A phenylalanine ringed by arginines marks the binding site considered here, on the type III pantothenate kinase of Cereibacter sphaeroides. The structures and binding effects described below may be plausible, but all are computed and none is measured.

Target sequence: MLLAIDCGNTNTVFSIWDGTQFLATWRIATDHKRTADEYHVWLSTLLSLTRIEARITEAVISSTVPRVVFNLRVLCNRYYDCRPLVVGKPECRLPVAPRVDQGTTVGPDRLVNTVAGYHLHGGNLIVVDFGTATTFDVVDADGAYIGGVIAPGVNLSLEALHMAAAALPHVDVTKPPHAIGTNTVACIQSGVYWGYIGLVEGIVRQIRLERHAPMKVIATGGLAPLFDQGFDLFDKVEDDLTMQGLVLIHQYNKELE

Starting minibinder, 63 residues: GSMTLREVADKLGRTPDDVVAEARRRGLPVAADEPIEYTEDTFDAFAEQMNDIADGAEARRRQ

Here is the predicted structure of the unmutated complex.
């Protein structure tokens, strides 16, 4: 089986792929100091509890944190007797080429989403990811990554508001019943909900104008369904986009061998 | 903390000699059992260097 690992700034996601479908997906808070042995105990327990008996023999990793990559490599070598494929390293071939300014490094998670998005939907495409940051990645008609936008994440914006005015309460992200709030909680909910709809609409509009082309918009990330309520903001919400991209990249590299 | 190139090779499933040779090519001419010091604040830089050495060693072995 293939172990696919997406280490983001907030969460690290582990998925098990049997060659045809995902058997399980697990999430743990990102901890740069977590050891290979800690990952092993956690994964072994989850595999046992879900009664997944097939053996992990291959792995693919997306992470920008060198310490996490090192510890996950130790995990794979020590406990799975395999060398993981690491997105962003020279040995990992991508089925797309980034077309960005010289010396620019594109985050591996954004490239992974590009691969998956193009495979599922074709180009011209905008991939919106509601993660730690809110990112927009632009894929041309040929599937090349041609650039993007980085905006604050929804939860980061709420944290910033609370830090700037400590009297303001912490608020869960939800759709308010009315745009005009009549209490502090409702005001914050409205600002975040309608503000991020406006942010997405504004950025997509500018990208479409610049591209002079019809562009599909797909969304991913845990908050994407919240913003997919009656506004034709997204053509599709893809829950497992990054994990599908990791599987596709792994399959591509395996075919090249 | 500290780690040797032999320990790195064992942890990453590489041959110690290949790791030492690649480390030397990258400007880290230490013996296999010579301790390389790091702190919690410098471990990311250390890990990046070790990841690069392991990748370089693997790429050369496959040639």
């Amino acid at each position: 089986m293939l172990l696919a690992i997406d280490c983001g700034n907030t969460n690290t996601v582990f998925s098990i792929w049997d060659g045809t479908q995902f058997l399980a997906t697990w999430r743990i808070a990102t901890d740069h100091k977590r050891t290979a042995d800690e990952y092993h105990v956690w994964l072994s327990t989850l595999l046992s509890l879900t009664r997944i008996e097939a053996r992990i023999t291959e792995a693919v990793i997306s992470s920008t944190v060198p310490r996490v990559v090192f510890n996950l490599r130790v995990l794979c070598n020590r406990y799975y007797d395999c060398r993981p494929l690491v997105v962003g390293k020279p040995e990992c071939r991508l089925p797309v080429a980034p077309r960005v300014d010289q010396g620019t490094t594109v985050g591996p998670d954004r490239l992974v989403n590009t691969v998956a998005g193009y495979h599922l939907h074709g180009g011209n495409l905008i991939v919106v990811d509601f993660g730690t940051a809110t990112t927009f990645d632009v894929v041309d008609a040929d599937g090349a990554y041609i650039g993007g936008v980085i905006a604050p994440g929804v939860n980061l914006s709420l944290e910033a508001l609370h830090m700037a005015a400590a009297a303001l309460p912490h608020v869960d992200v939800t759709k308010p019943p009315h745009a005009i709030g009549t209490n502090t909680v409702a005001c914050i909910q409205s600002g975040v909900y309608w503000g991020y709809i406006g942010l997405v609409e504004g950025i997509v509009r500018q990208i479409r104008l610049e591209r002079h082309a019809p562009m599909k918009v797909i969304a991913t990330g845990g908050l994407a369904p919240l913003f997919d309520q009656g506004f034709d903001l997204f053509d599709k919400v893809e829950d497992d986009l990054t994990m599908q991209g990791l599987v596709l990249i792994h399959q591509y590299n395996k075919e090249l061998e | 903390g500290s780690m040797t190139l032999r320990e790195v090779a064992d942890k990453l499933g590489r041959t110690p000699d290949d790791v030492v040779a690649e480390a030397r090519r990258r400007g880290l001419p230490v013996a296999a059992d010579e301790p390389i010091e790091y702190t919690e604040d410098t471990f990311d830089a250390f890990a990046e260097q070790m990841n690069d050495i392991a990748d370089g060693a693997e790429a050369r072995r496959r040639q």

That phenylalanine, Phe70, forms a nonpolar helical patch with target Pro66, Val69 and Val74, bordered by Arg67, Arg73, Arg78 and Arg83. The binder meets it mainly with its first and third helices. Each mutant is built on, and compared with, the best design so far, called the template.

The swap E40N, in the binder's third helix, is predicted to boost binding. Glu40 forms a salt bridge with target Arg67, whereas Asn40 hydrogen-bonds to that arginine through both backbone and side chain. Binder Asn51 also gains a hydrogen bond to target Arg73. The shorter amide may fit Arg67 well enough to outweigh the lost charge, and this mutant becomes the template.

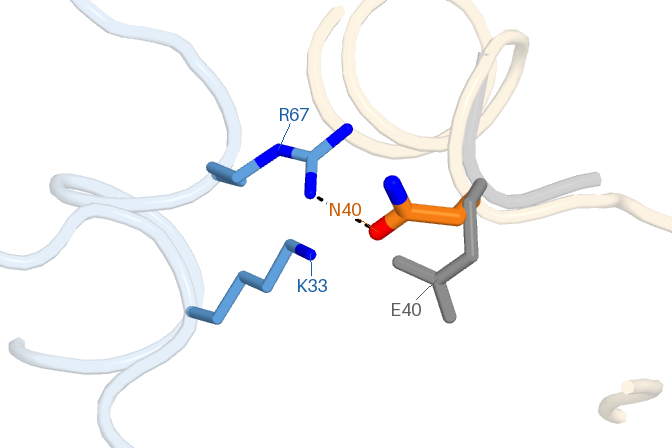
E40N beside target Lys33 and Arg67, with the old side chain in gray, the new one in orange and target residues in blue. The close-ups each come from a single predicted structure, whose polar contacts are dashed; some don't hold up in repeat predictions, and the text doesn't count them.

With D44E, one turn along the helix, the modelled interface deteriorates. Glu44 preserves the packing against target Arg67 and the hydrogen bond to its backbone, and also reaches Pro66, but the salt bridge to Arg67 disappears. The extra methylene probably carries the carboxylate out of position, and Asp44 stays.

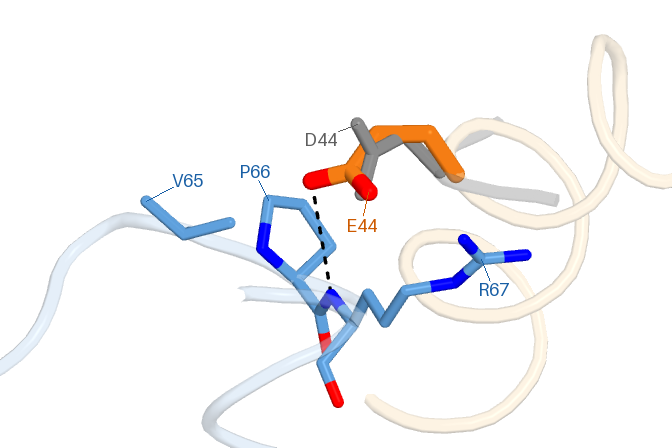
D44E with target Val65, Pro66 and Arg67.

N51Y, also in the third helix, is predicted to be severely damaging. Asn51 lies against target Phe70 and hydrogen-bonds to Arg73 and the backbone of Pro66. The mutant cannot be placed reliably on the target, so its contacts are unknown, although a rigid ring may be too bulky here. The swap is dropped.

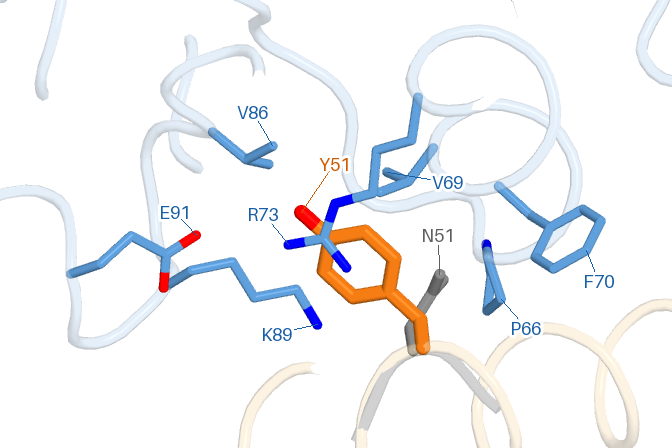
N51Y laid onto the template's pose, near target Pro66, Val69, Phe70 and Arg73.

F43K is predicted to diminish binding. In the template, Phe43 of the third helix rests against target Arg67 and Phe70. Lysine gives up that packing and brings a positive charge close to Arg67, which is likely to repel it. Binder Ala47 also loses touch with Phe70, and new packing by binder Asp44 and Asn51 apparently cannot compensate. Phe43 is retained.

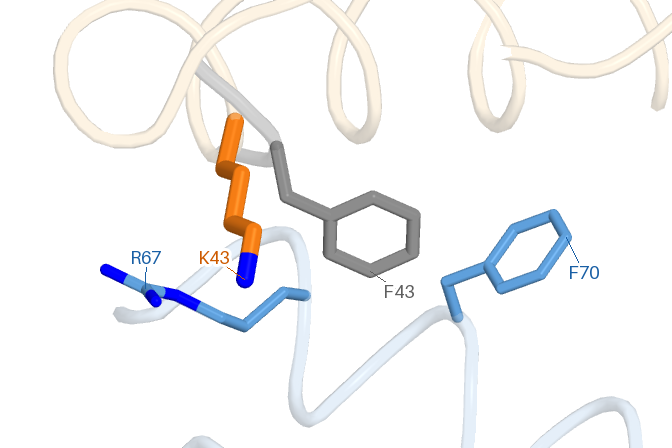
F43K with target Arg67 and Phe70.

In the double mutant L12Y/F43E, the modelled interface deteriorates sharply. Binder Leu12, in the first helix, ordinarily touches target Phe70 and Arg73, while Phe43 touches Arg67 and Phe70. No dependable arrangement of the complex emerges once both are replaced. Disturbing the nonpolar cover of Phe70 is a plausible cause, but neither swap can be blamed alone, and neither is kept.

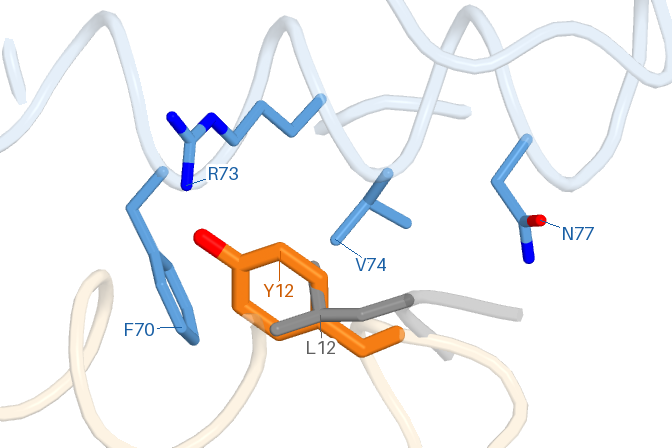
L12Y among target Phe70, Arg73, Val74 and Asn77.

R14L/A47Y is predicted to be tolerated, leaving binding about the same. In the loop after the first helix, Arg14 presses against the like-charged target Arg83, whereas Leu14 has no lasting contact. In the third helix, Tyr47 keeps the alanine's packing on target Pro66, Arg67 and Phe70 and adds a hydrogen bond to Arg67. Nonpolar contacts appear elsewhere, but binder Phe43 loses its packing and Asp10 its hydrogen bond to target Asn77. Gains and losses seem to cancel, and the template is unchanged.

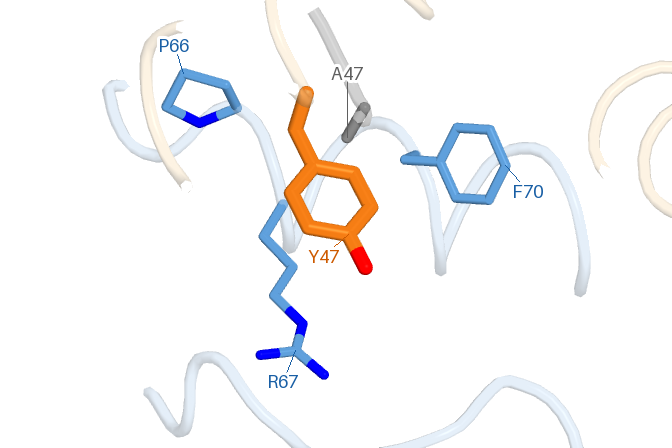
A47Y with target Pro66, Arg67 and Phe70.

The pair K11E/R14L is predicted to diminish binding greatly. The backbone of Lys11, in the first helix, hydrogen-bonds to target Asn77. The mutant docks differently, with Glu11 forming a salt bridge to target Arg73, touching Lys89 and bonding backbone to backbone with Arg67, while Leu14 again finds no regular partner. The earlier tolerance of R14L casts suspicion on Glu11 without isolating it. An attractive new charge pair need not mean a better complex, and both swaps are discarded.

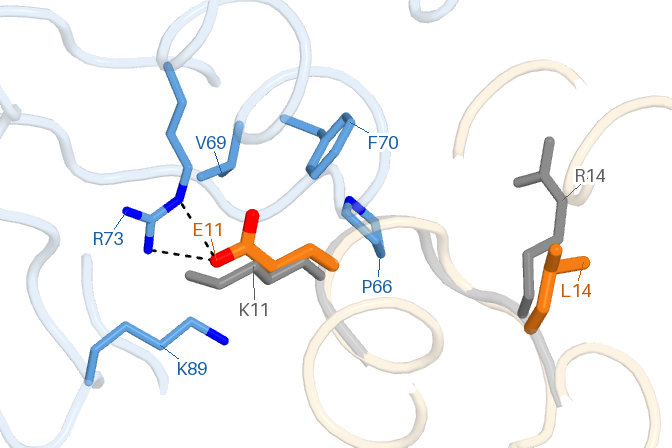
K11E/R14L, with the template laid onto the mutant's pose, near target Phe70, Arg73 and Lys89.

D10T, in the first helix, is predicted to be highly damaging. Aspartate and threonine make the same backbone hydrogen bond to target Asn77, so the contacts do not explain the result. One possibility is that the β-branched threonine suits the helix poorly. Asp10 remains in place.

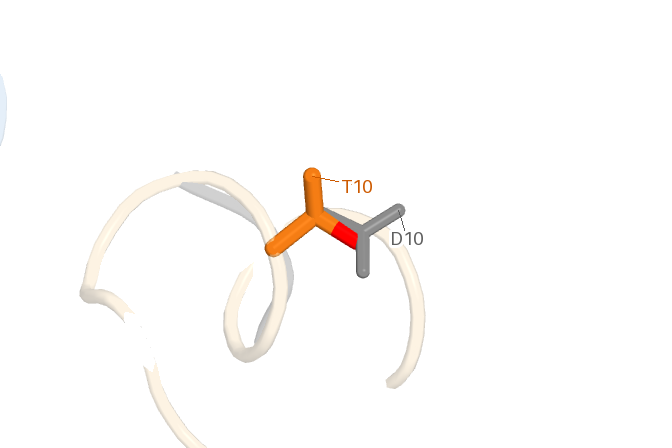
D10T, with no target residue near enough to be drawn.

The modelled interface deteriorates with M3Y, in the strand near the binder's amino terminus. Met3 nestles against target Phe70, but Tyr3 only grazes it. A flexible side chain presumably reaches the ring more easily than a stiff aromatic one, and the template keeps its methionine.

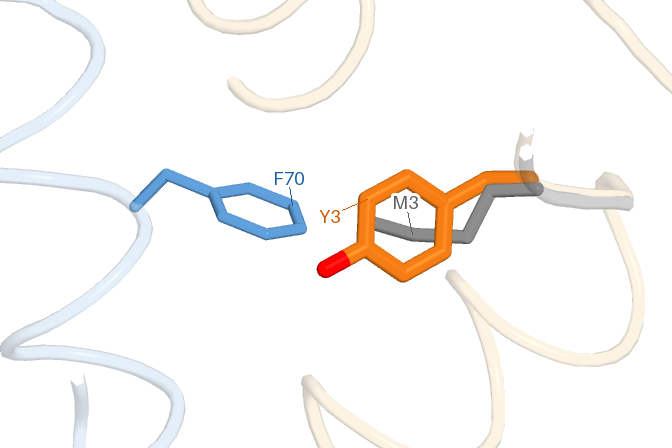
M3Y beside target Phe70.

N51M is predicted to be advantageous. The asparagine's hydrogen bonds to target Pro66 and Arg73 give way to packing across Pro66, Val69, Phe70 and Arg73. Unlike tyrosine, the slender methionine can probably bend to follow this largely nonpolar surface. Among other adjustments, binder Asp55 gains a salt bridge to target Arg83 and binder Arg61 no longer sits near that charge, while Gly13 and Met50 of the binder lose contacts. Met51 joins Asn40 in the template.

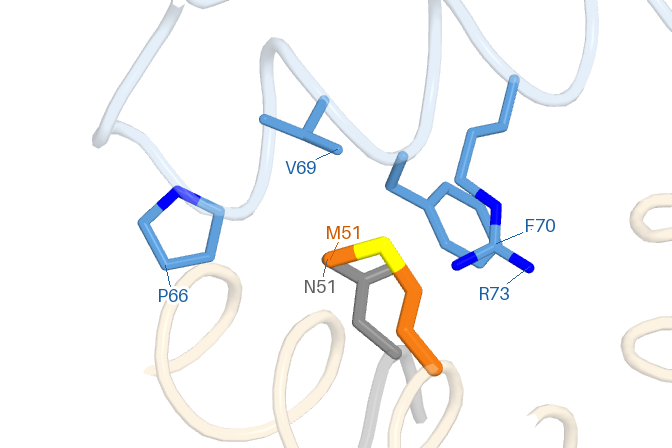
N51M with target Pro66, Val69, Phe70 and Arg73.

Against this template, F43E/M51D is predicted to diminish binding steeply. Both acids find partners, Glu43 pairing with target Lys33 and Arg67, and Asp51 with Arg73. However, position 43 lets go of target Phe70, position 51 no longer reaches Pro66 or Val69, and binder Asn40 loses its hydrogen bonds to Arg67. Salt bridges seem a poor exchange for nonpolar packing here, although the two effects cannot be separated. The mutant is set aside.

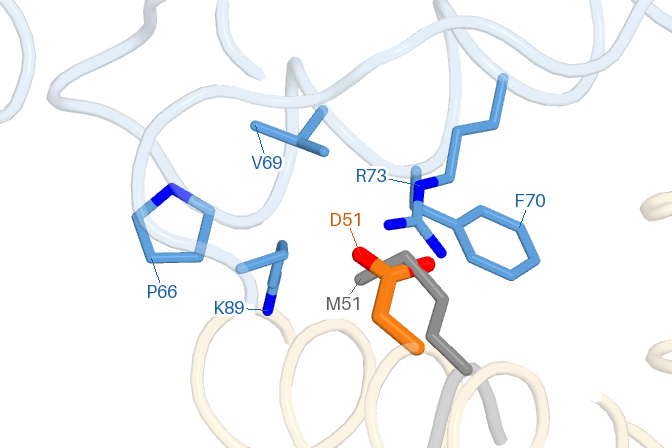
M51D with target Pro66, Val69, Phe70, Arg73 and Lys89.

With L12R/F43Y, the modelled interface deteriorates drastically. Both original side chains touch target Phe70, and the mutant settles into no trustworthy binding position. Arg12 would bring positive charge to an arginine-rich site, and Tyr43 would add a hydroxyl to a packed ring. Either could be responsible, and neither is carried forward.

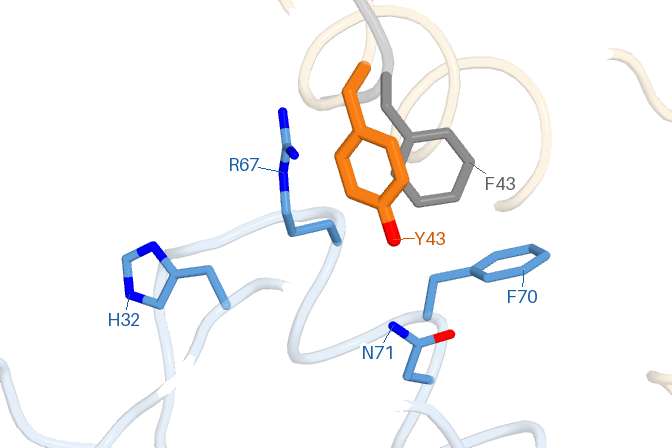
F43Y laid onto the template's pose, near target His32, Arg67, Phe70 and Asn71.

The swap D44Q is predicted to be very damaging. Asp44 lies against target Pro66 and Arg67, hydrogen-bonds to the arginine's backbone and pairs with its charge. With glutamine, the binder's placement becomes uncertain. Taken with D44E, this suggests that both the short reach and the negative charge of aspartate matter, and Asp44 is kept.

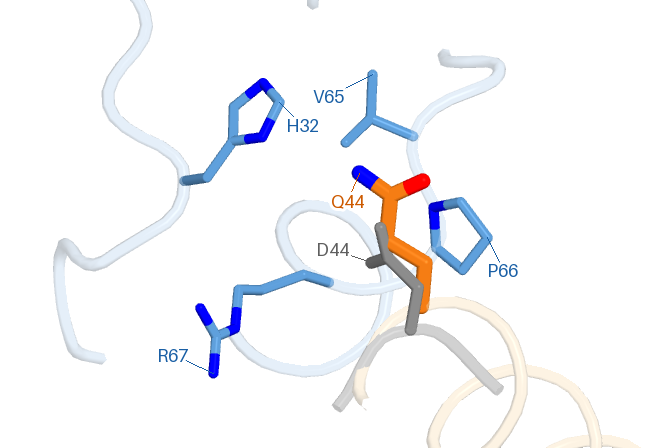
D44Q with target His32, Val65, Pro66 and Arg67.

M51F is predicted to diminish binding strongly. Phe51 still touches target Phe70 and Arg73, but trades the methionine's contacts with Pro66 and Val69 for Val74. The binder shifts, and the backbone hydrogen bonds of its Asp10 and Lys11 move from target Asn77 to Arg78. As with tyrosine, a ring appears to fit poorly, so hydrophobicity alone is probably insufficient. Met51 stays.

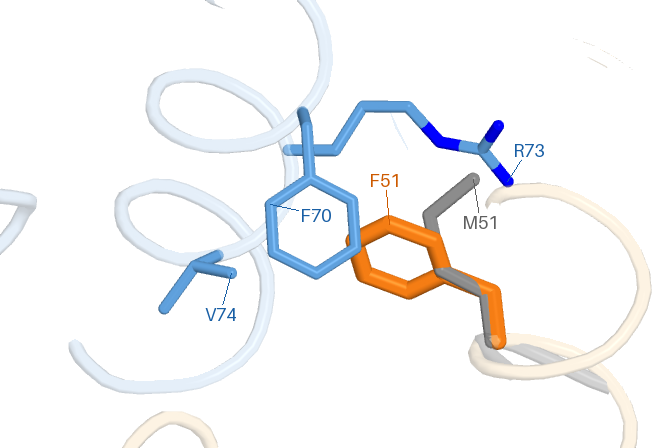
M51F, with the template laid onto the mutant's pose, near target Phe70, Arg73 and Val74.

With R14A/P16V, the modelled interface improves. Binder Arg14 lies close to target Arg73 and Arg83, whereas Ala14 makes no sustained contact, which may relieve repulsion. Position 16, in the second helix, has no stable contact with the target as either proline or valine, so any effect there is probably on the binder's own fold. Neither swap is tested alone, and both are adopted.

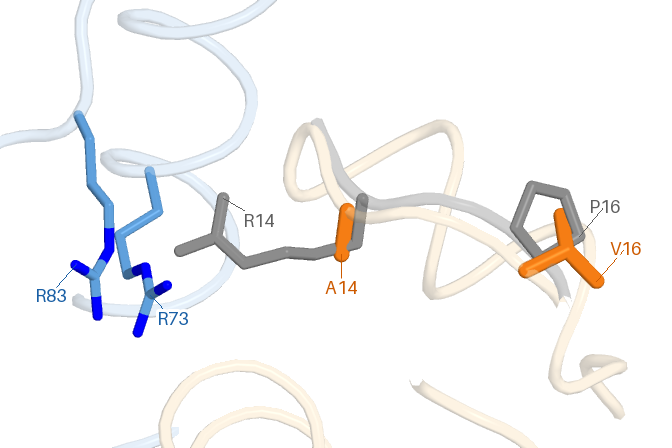
R14A/P16V with target Arg73 and Arg83.

The best design overall is R14A/P16V/E40N/N51M. Its interface is modelled with confidence, and it is predicted to bind far better than the starting design.

Final sequence: GSMTLREVADKLGATVDDVVAEARRRGLPVAADEPIEYTNDTFDAFAEQMMDIADGAEARRRQ

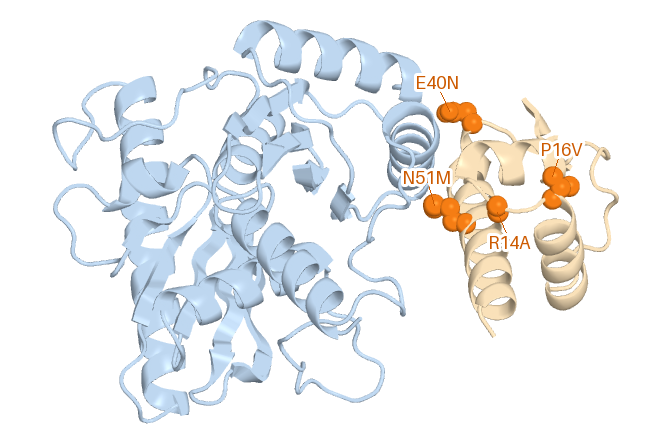
The final complex, with the target in pale blue, the binder in pale orange and side chains that differ from the start as orange spheres.

For this target, the predictions favor a binder that surrounds Phe70 and its neighbors with nonpolar side chains: Met3, Leu12, Phe43, Ala47 and a flexible, unbranched Met51. Around that core they favor short polar residues, with binder Asn40 and Asp44 holding target Arg67. Binder Asp55, never varied, pairs with target Arg73 and Arg83, while the backbone of Asp10 and Lys11 anchors the first helix at target Asn77. A small neutral residue at binder position 14 is favored, at least alongside Val16.

The predictions argue against aromatic rings at binder position 51, tyrosine at 3, threonine at 10, longer side chains at 44 and lysine at 43. Although the site is rich in arginine, they also disfavor adding acids at the expense of packing on the target's Pro66, Val69 and Phe70.